Client: The target is a winged helix-turn-helix domain-containing protein from Campylobacter.

Target sequence: MLKSPIEVAKEVLERKKEALNPNKMYHIANEMGLTKELNLNGKTPWSSFAAMIYMDIKKIQIAFLK

Starting antibody Fv, numbered sequentially along each chain: VH: QVQLQESGPGLVKPSETLSLTCTVSGGSISNGNYFWGWIRQPPGKGLEWIGSIYHTGSTKYNPSLKSRVTISVDTSKNQFSLKMNSMTAADTAVYYCAREPVIVVGPGRVILLRLVDYWGQGTLVTVSS VL: QSALTQPPSVSGAPGQRVAISCTGSSAFNEEQMIAHWYQQLPRTAPKLLIYGDSIRSSGVPDRFSGSQSGTSASLVITGLQPEDEADYFCQSLDDDEDQGVFGTGTKVTVL

Predicted starting complex, target first:
């Protein structure tokens, strides 16, 4: 089953108990074998991962950026 | 509306310690959706991130400044503070406090975004040689 | 120390298009360069303009747009207006120490 970048981020943070940025999260997720669950088929899937996390913020941006 | 206000001395002697406080109003510093940061800008120059703190006391620091910087938080006063030791003329700058949004995905599980959505007015700190 | 390089200045007449580049040094992981952009009007604090390369902050007009290609990010202003005269800074999260590194800054002059 495919997972969103936020769902993968949750799994990474379950193992790592520190605040992490998307760059570090992709690297750790790759070591955990989670990046295949993202279905990111472009030439730069790590870029797509980070961009999708920032797009999720936009969905809640009024409550978050006020 | 949230407001951030820097306070502290505008003049510091060389080798002494800078101490600045940021007072947060219109919002709570204990809000887990934010880190609270310090950024400086030498006159006519660019921006340099100093460090930031979570309401729990957890800190992140610019590695080039880490040895002489301490950031602290006082949630009961809705304030966070910067101390910077061994000031030199190169440290003359406008100092800003900053609000840095994060994404909370669970208890103790935070995604750092490394962006600033709200800035204080800034306070000029001059180091007189 | 890592730095993001921006042109020192760009200029344009009202109504024109200007572009500001933000280029990472070899210290950045080029695979994960994400840029935020800030506008700093004279004698004021910066304000967030664009985050996540291309997402406009609330209230920012759509004549401001951002993009990313490889190790470089770009801010574009179309329909340049006198109030756009300001300094513009990029910021990236590609630093290994979980910090956002700011660019060198670009002064936009409206002719």

Consultant: All structures and binding outcomes here are computed predictions, not experimental measurements.

Client: Using H: for the heavy chain, L: for the light chain and no prefix for the target, the first trial is H:Y34D/H:I111W/H:L112F. How does it fare?

Consultant: It ranks worse than the starting design, which stays. Originally, H:Y34 in CDR-H1 hydrogen-bonds to the backbone of target F64. In CDR-H3, H:I111 rests against A9, P22 and M25, while H:L112 lies along the A19 to N21 loop, its backbone hydrogen-bonded to that of L20. The variant cannot be placed reliably, so its contacts are unknown. The rings may crowd the site, but no single substitution can be blamed.

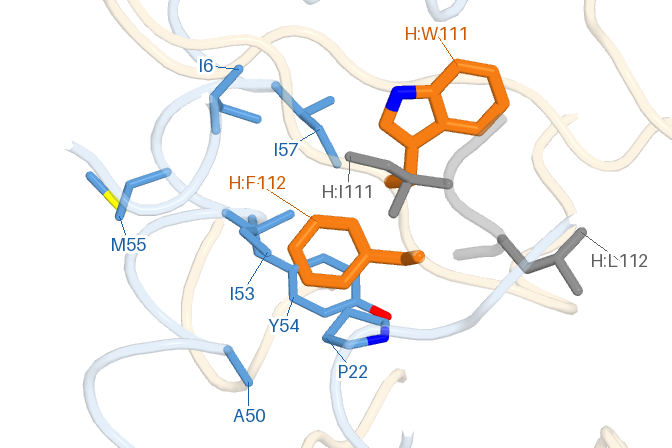
H:I111W/H:L112F overlaid on the earlier pose near target P22, I53 and Y54, with old side chains gray, new ones orange and target residues blue. Here and below, any dashes link polar atoms that lie close in one sampled model; a bond that most other predictions lack is treated as absent in the text.

Client: What about H:R99E/H:V105Q/L:D94H?

Consultant: This also underperforms the starting design in silico and is dropped. Beforehand, H:V105 sits against target K10, L:D94 in CDR-L3 grazes N23, and H:R99 has no stable target contact. Afterward, the binding geometry is uncertain. A charge reversal, a more polar side chain and a lost acid arrive together, so their effects cannot be separated.

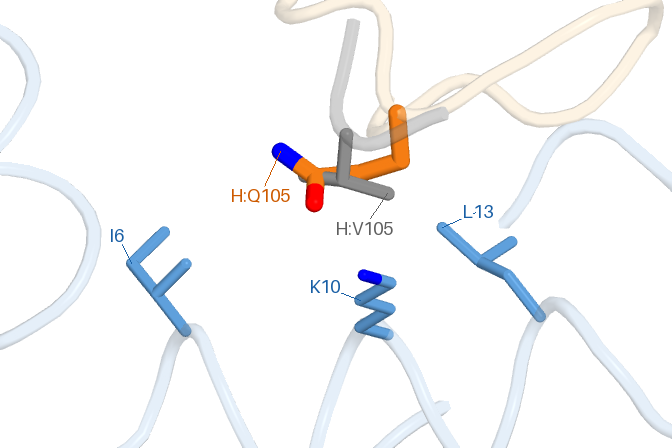
H:V105Q with target I6, K10 and L13.

Client: And H:R109Y alone, in CDR-H3?

Consultant: The predicted effect is negative, so the starting design stands. The arginine lies against target L13 and E14 and forms a salt bridge with E14. Tyrosine gives no dependable model of the complex. Either the missing charge or the rigid ring could be responsible, and this trial cannot tell which.

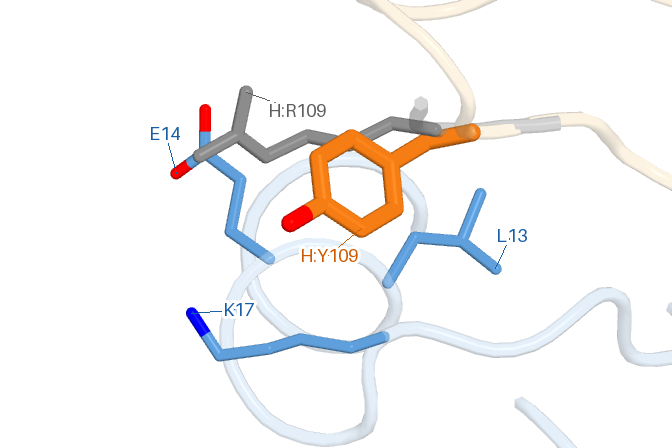
H:R109Y with target L13, E14 and K17.

Client: How does H:R99K/L:L93V compare?

Consultant: It ranks about the same and is not kept. Lysine preserves the charge at H:99 and, like arginine, has no lasting target contact. L:L93 touches target P22 and Y54 and makes a backbone hydrogen bond to N23, whereas the shorter valine meets N21. The salt bridge from H:R109 to E14 also disappears, a hint that it may be dispensable.

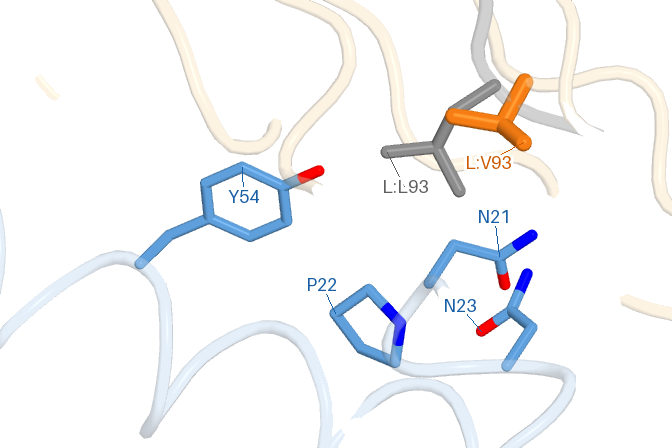
L:L93V with target N21, P22, N23 and Y54.

Client: What happens with H:R109L?

Consultant: It ranks better and becomes the best design so far. Leucine keeps the packing against target L13 and E14 without the salt bridge. That suggests nonpolar contact with this helix matters more than charge pairing. Since tyrosine is also uncharged, its trouble probably comes from its ring or hydroxyl group.

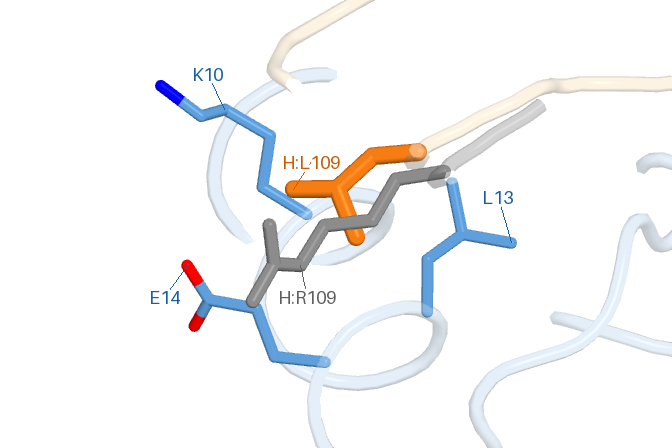
H:R109L with target K10, L13 and E14.

Client: On that design, what does H:V104S/H:V110I do?

Consultant: The predicted effect is positive, and both substitutions carry forward. H:104 has no steady target partner as either residue. Isoleucine at H:110 retains valine's contact with target A19 and its backbone pairing with L20, while L:L93 loses contact with N23. The contacts do not explain the gain. Isoleucine might cover A19 more fully, or serine might suit the CDR-H3 loop.

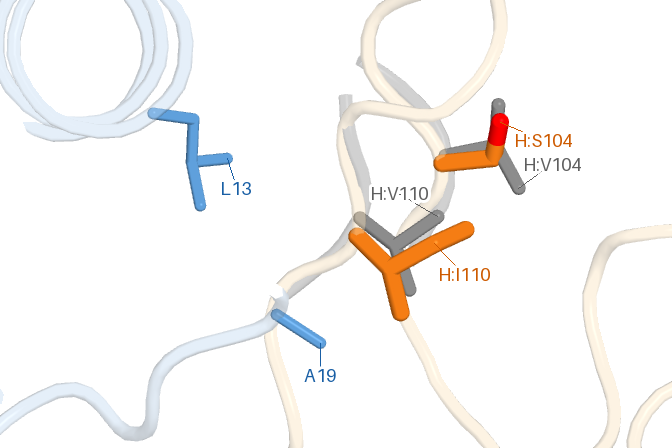
H:V104S/H:V110I with target L13 and A19.

Client: Next is H:L109I/L:I34L, which exchanges isomers at both positions.

Consultant: It ranks far worse than the best design so far and is discarded. Isoleucine at H:109 meets the same target residues as leucine, now K10, L13 and E14. In CDR-L1, L:I34 fits against N23, A50 and Y54, but leucine only skims S47, A50 and Y54. L:D98 also loses its hydrogen bond to N21. Looser light-chain packing is a plausible cause, though neither substitution is tested alone. Branching can evidently matter even when size is unchanged.

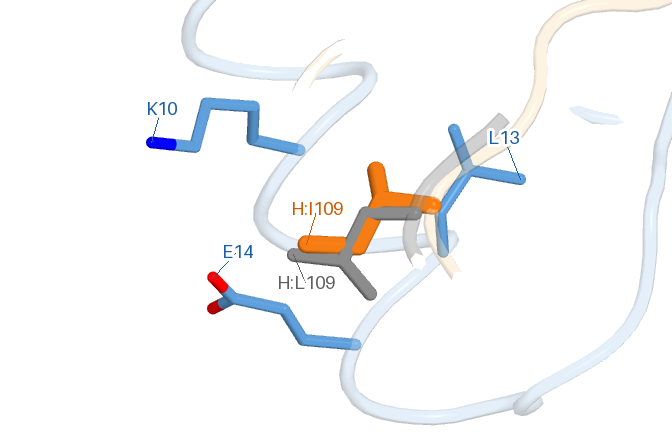
H:L109I with target K10, L13 and E14.

Client: What of the aromatic set H:I111F/H:L112Y/L:D98Y?

Consultant: This is expected to be a far weaker binder and is set aside. Phenylalanine at H:111 adds target I6 and N21 to the existing A9, P22, M25 and I53 contacts, and tyrosine at H:112 preserves leucine's interactions with the target loop. However, L:98 gives up its hydrogen bond to N21, H:I103 leaves I57, and H:L109 leaves K10. Extra bulk may displace neighbors, so one residue touching more of the target need not improve the whole fit.

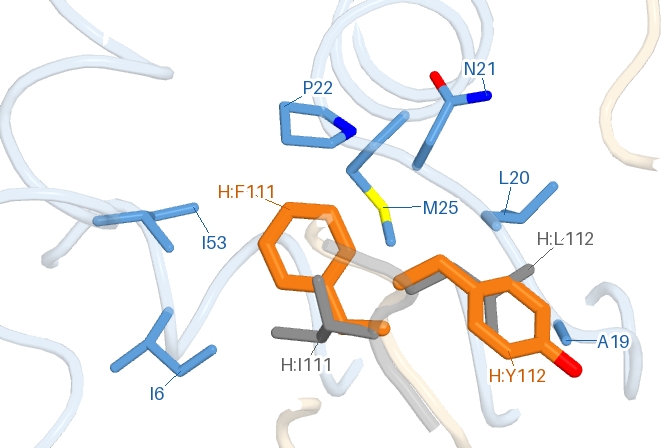
H:I111F/H:L112Y with target I6, A19 to P22, M25 and I53.

Client: Does H:V102I change anything?

Consultant: It outperforms the best design so far in silico and takes its place. Valine has no consistent target contact here, whereas isoleucine makes a backbone hydrogen bond to target Q61. Because that bond uses the main chain, the larger side chain presumably helps by repositioning CDR-H3. The gain comes despite L:D98 losing its hydrogen bond to N21.

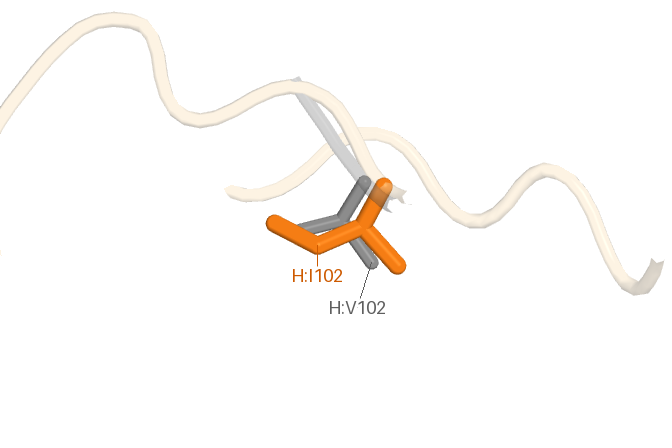
H:V102I, with no target residue near enough to be drawn.

Client: Then comes H:V105L/H:L115M/H:V116I, all in CDR-H3.

Consultant: The variant is expected to be a stronger binder, and all three are retained. Valine at H:105 by now touches target I6, K10 and F64, and leucine reaches A9 as well. H:L115 only brushes Y54, while methionine settles against Y54 and I57. H:116 has no firm target contact either way. Elsewhere, L:D95 gains packing with K24 and L:Q32 loses a backbone hydrogen bond to N23. Longer nonpolar side chains plausibly fill space against the helices, but the credit belongs to the set.

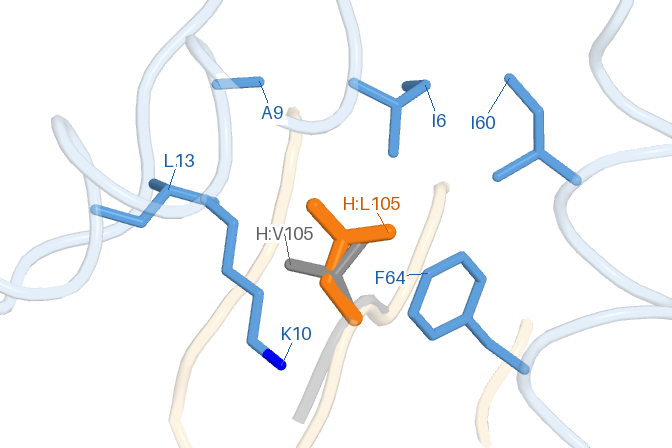
H:V105L with target I6, A9, K10, L13, I60 and F64.

Client: How does H:L105H/L:L93M do?

Consultant: Its predicted effect is strongly negative, so both leucines stay. H:L105 occupies the patch formed by target I6, A9, K10 and F64, and L:L93 leans on N21. The variant has no trustworthy pose to compare with these. A polar histidine ring may suit that largely nonpolar patch poorly, although the methionine could also contribute.

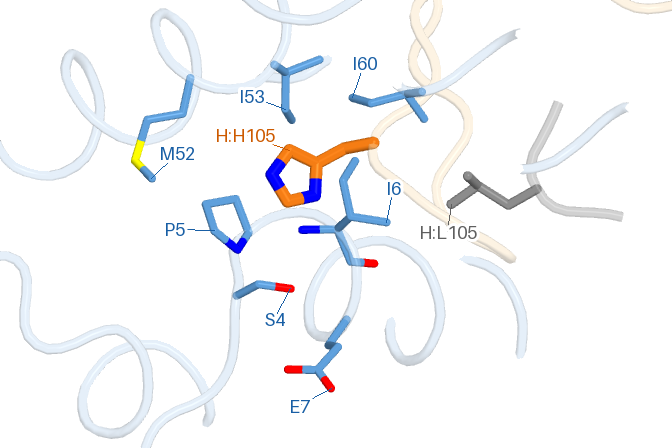
H:L105H overlaid on the earlier pose, with target residues including I6, M52, I53 and I60.

Client: And H:L105P by itself?

Consultant: It ranks much worse and is rejected. Proline keeps target K10 and picks up L13 but abandons I6, A9 and F64. H:N33 loses its backbone hydrogen bond to Q61, and L:D95 lets go of N21 and K24, though L:Q32 regains its bond to N23. Proline's short reach and constrained backbone probably both underfill the patch and reshape the loop.

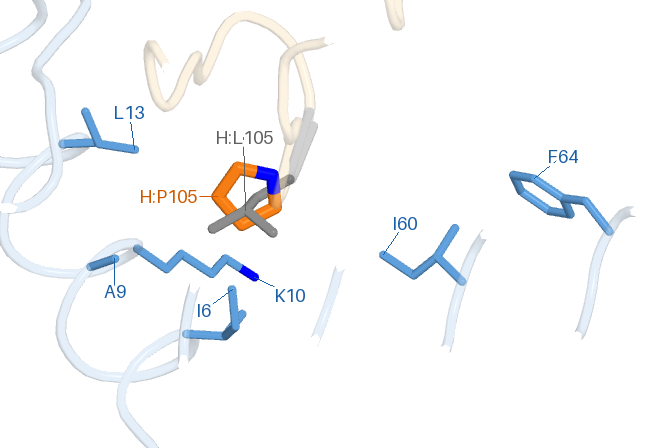
H:L105P with target I6, A9, K10, L13, I60 and F64.

Client: What is the prediction for H:N33G/H:L105W/H:M115Y?

Consultant: It underperforms in silico by a wide margin, and none of it is kept. Glycine at H:33 loses the packing and backbone hydrogen bond with target Q61. Tryptophan at H:105 trades A9 and F64 for L13, and tyrosine at H:115 holds Y54 but not I57. The bond from H:I102 to Q61 is among other losses, which new contacts with I53 and N23 apparently fail to offset. The rings may fit less well than flexible chains, or glycine may loosen CDR-H1.

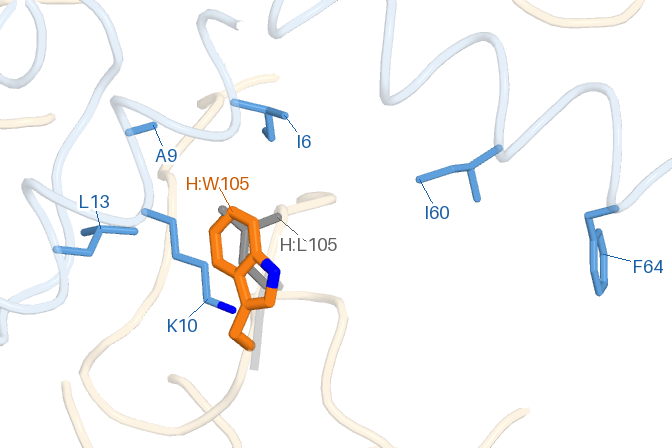
H:L105W with target I6, A9, K10, L13, I60 and F64.

Client: What about L:Q32S in CDR-L1?

Consultant: The predicted effect is neutral, and glutamine stays. It rests on target W46, while the shorter serine has only glancing contact with N23, W46 and S47. L:E31 loses its backbone hydrogen bond to W46, and L:D95 loses N21 and K24. These interactions therefore seem to contribute little on balance.

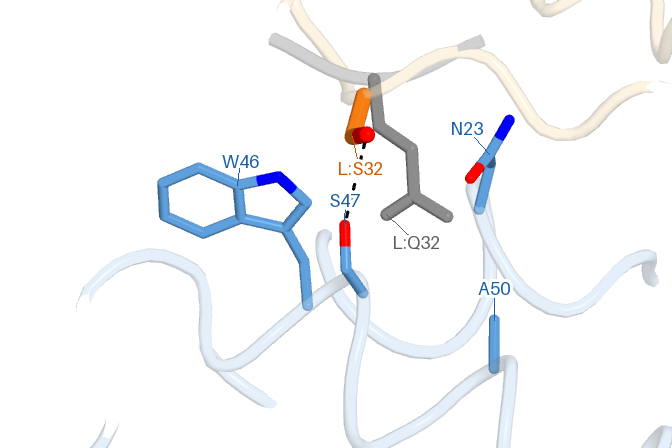
L:Q32S with target N23, W46, S47 and A50.

Client: And the framework substitution L:Y51M?

Consultant: A much weaker binder is expected, so tyrosine is retained. Its ring lies against target Y54 and I57, whereas methionine scarcely reaches those residues or Q61. Both H:N33 and H:I102 lose their bonds to Q61, while L:I55 and L:R56 gain contacts with K58. The broad ring may hold this target helix in position for the heavy chain.

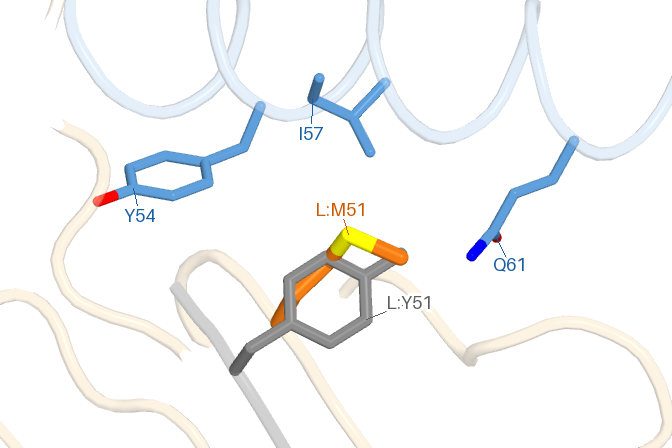
L:Y51M with target Y54, I57 and Q61.

Client: How does L:D98N in CDR-L3 turn out?

Consultant: It ranks about level with the best design so far and is not adopted. Aspartate makes only marginal contact with target A19 and N21, while asparagine hydrogen-bonds to N21 and the A19 backbone. L:Q32 recovers its bond to N23, but L:D95 loses N21 and K24. One set of polar contacts appears to replace another of similar worth.

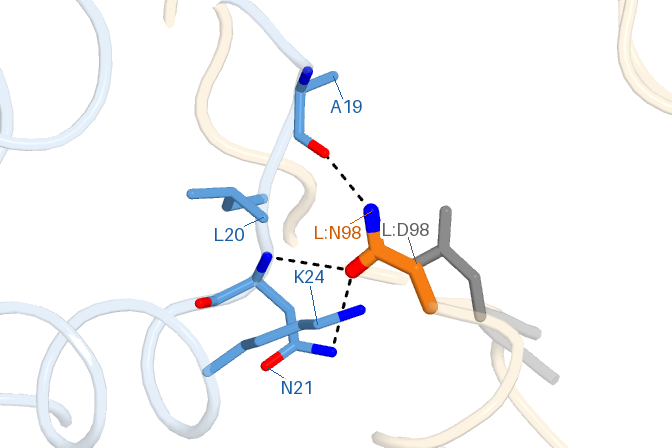
L:D98N with target A19, L20, N21 and K24.

Client: Which design is best overall?

Consultant: The one carrying H:V102I/H:V104S/H:V105L/H:R109L/H:V110I/H:L115M/H:V116I, all in CDR-H3. It ranks far better than the start, and its interface is predicted with confidence.

Final sequence: VH: QVQLQESGPGLVKPSETLSLTCTVSGGSISNGNYFWGWIRQPPGKGLEWIGSIYHTGSTKYNPSLKSRVTISVDTSKNQFSLKMNSMTAADTAVYYCAREPIISLGPGLIILLRMIDYWGQGTLVTVSS VL: QSALTQPPSVSGAPGQRVAISCTGSSAFNEEQMIAHWYQQLPRTAPKLLIYGDSIRSSGVPDRFSGSQSGTSASLVITGLQPEDEADYFCQSLDDDEDQGVFGTGTKVTVL

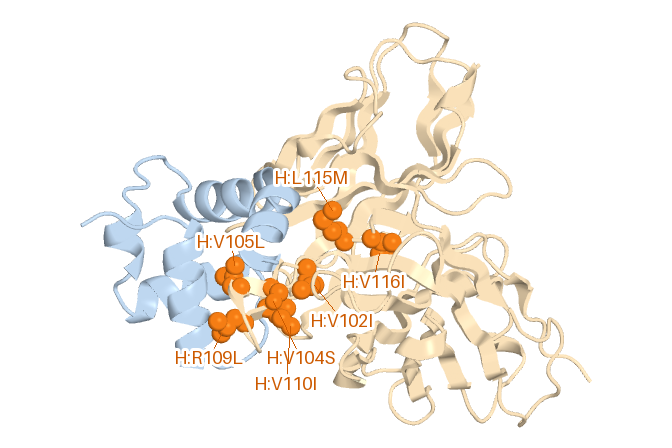
The whole final complex, with the target pale blue, the binder pale orange and side chains that differ from the start as orange spheres.

Client: So what does this target want from a binder?

Consultant: The predictions favor a CDR-H3 with medium-sized, nonaromatic hydrophobic side chains. Leucine suits H:105, against target I6, A9, K10 and F64, and also H:109, against K10, L13 and E14, where no salt bridge seems needed. H:I110 and H:L112 pair with the L20 backbone, while H:I111 covers P22 and M25. H:I103, H:L113 and H:M115 line the helix bearing Y54 and I57, and H:I102 and H:N33 make backbone hydrogen bonds to Q61.

On the light chain, they favor keeping aromatic L:Y51 and probably branched L:I34 beside Y54, while the polar swaps at L:32 and L:98 make little difference. They disfavor proline at H:105, tyrosine at H:109 and methionine at L:51. Aromatic rings at H:105, H:111, H:112 and H:115 also look best avoided, though that evidence comes only from combined substitutions.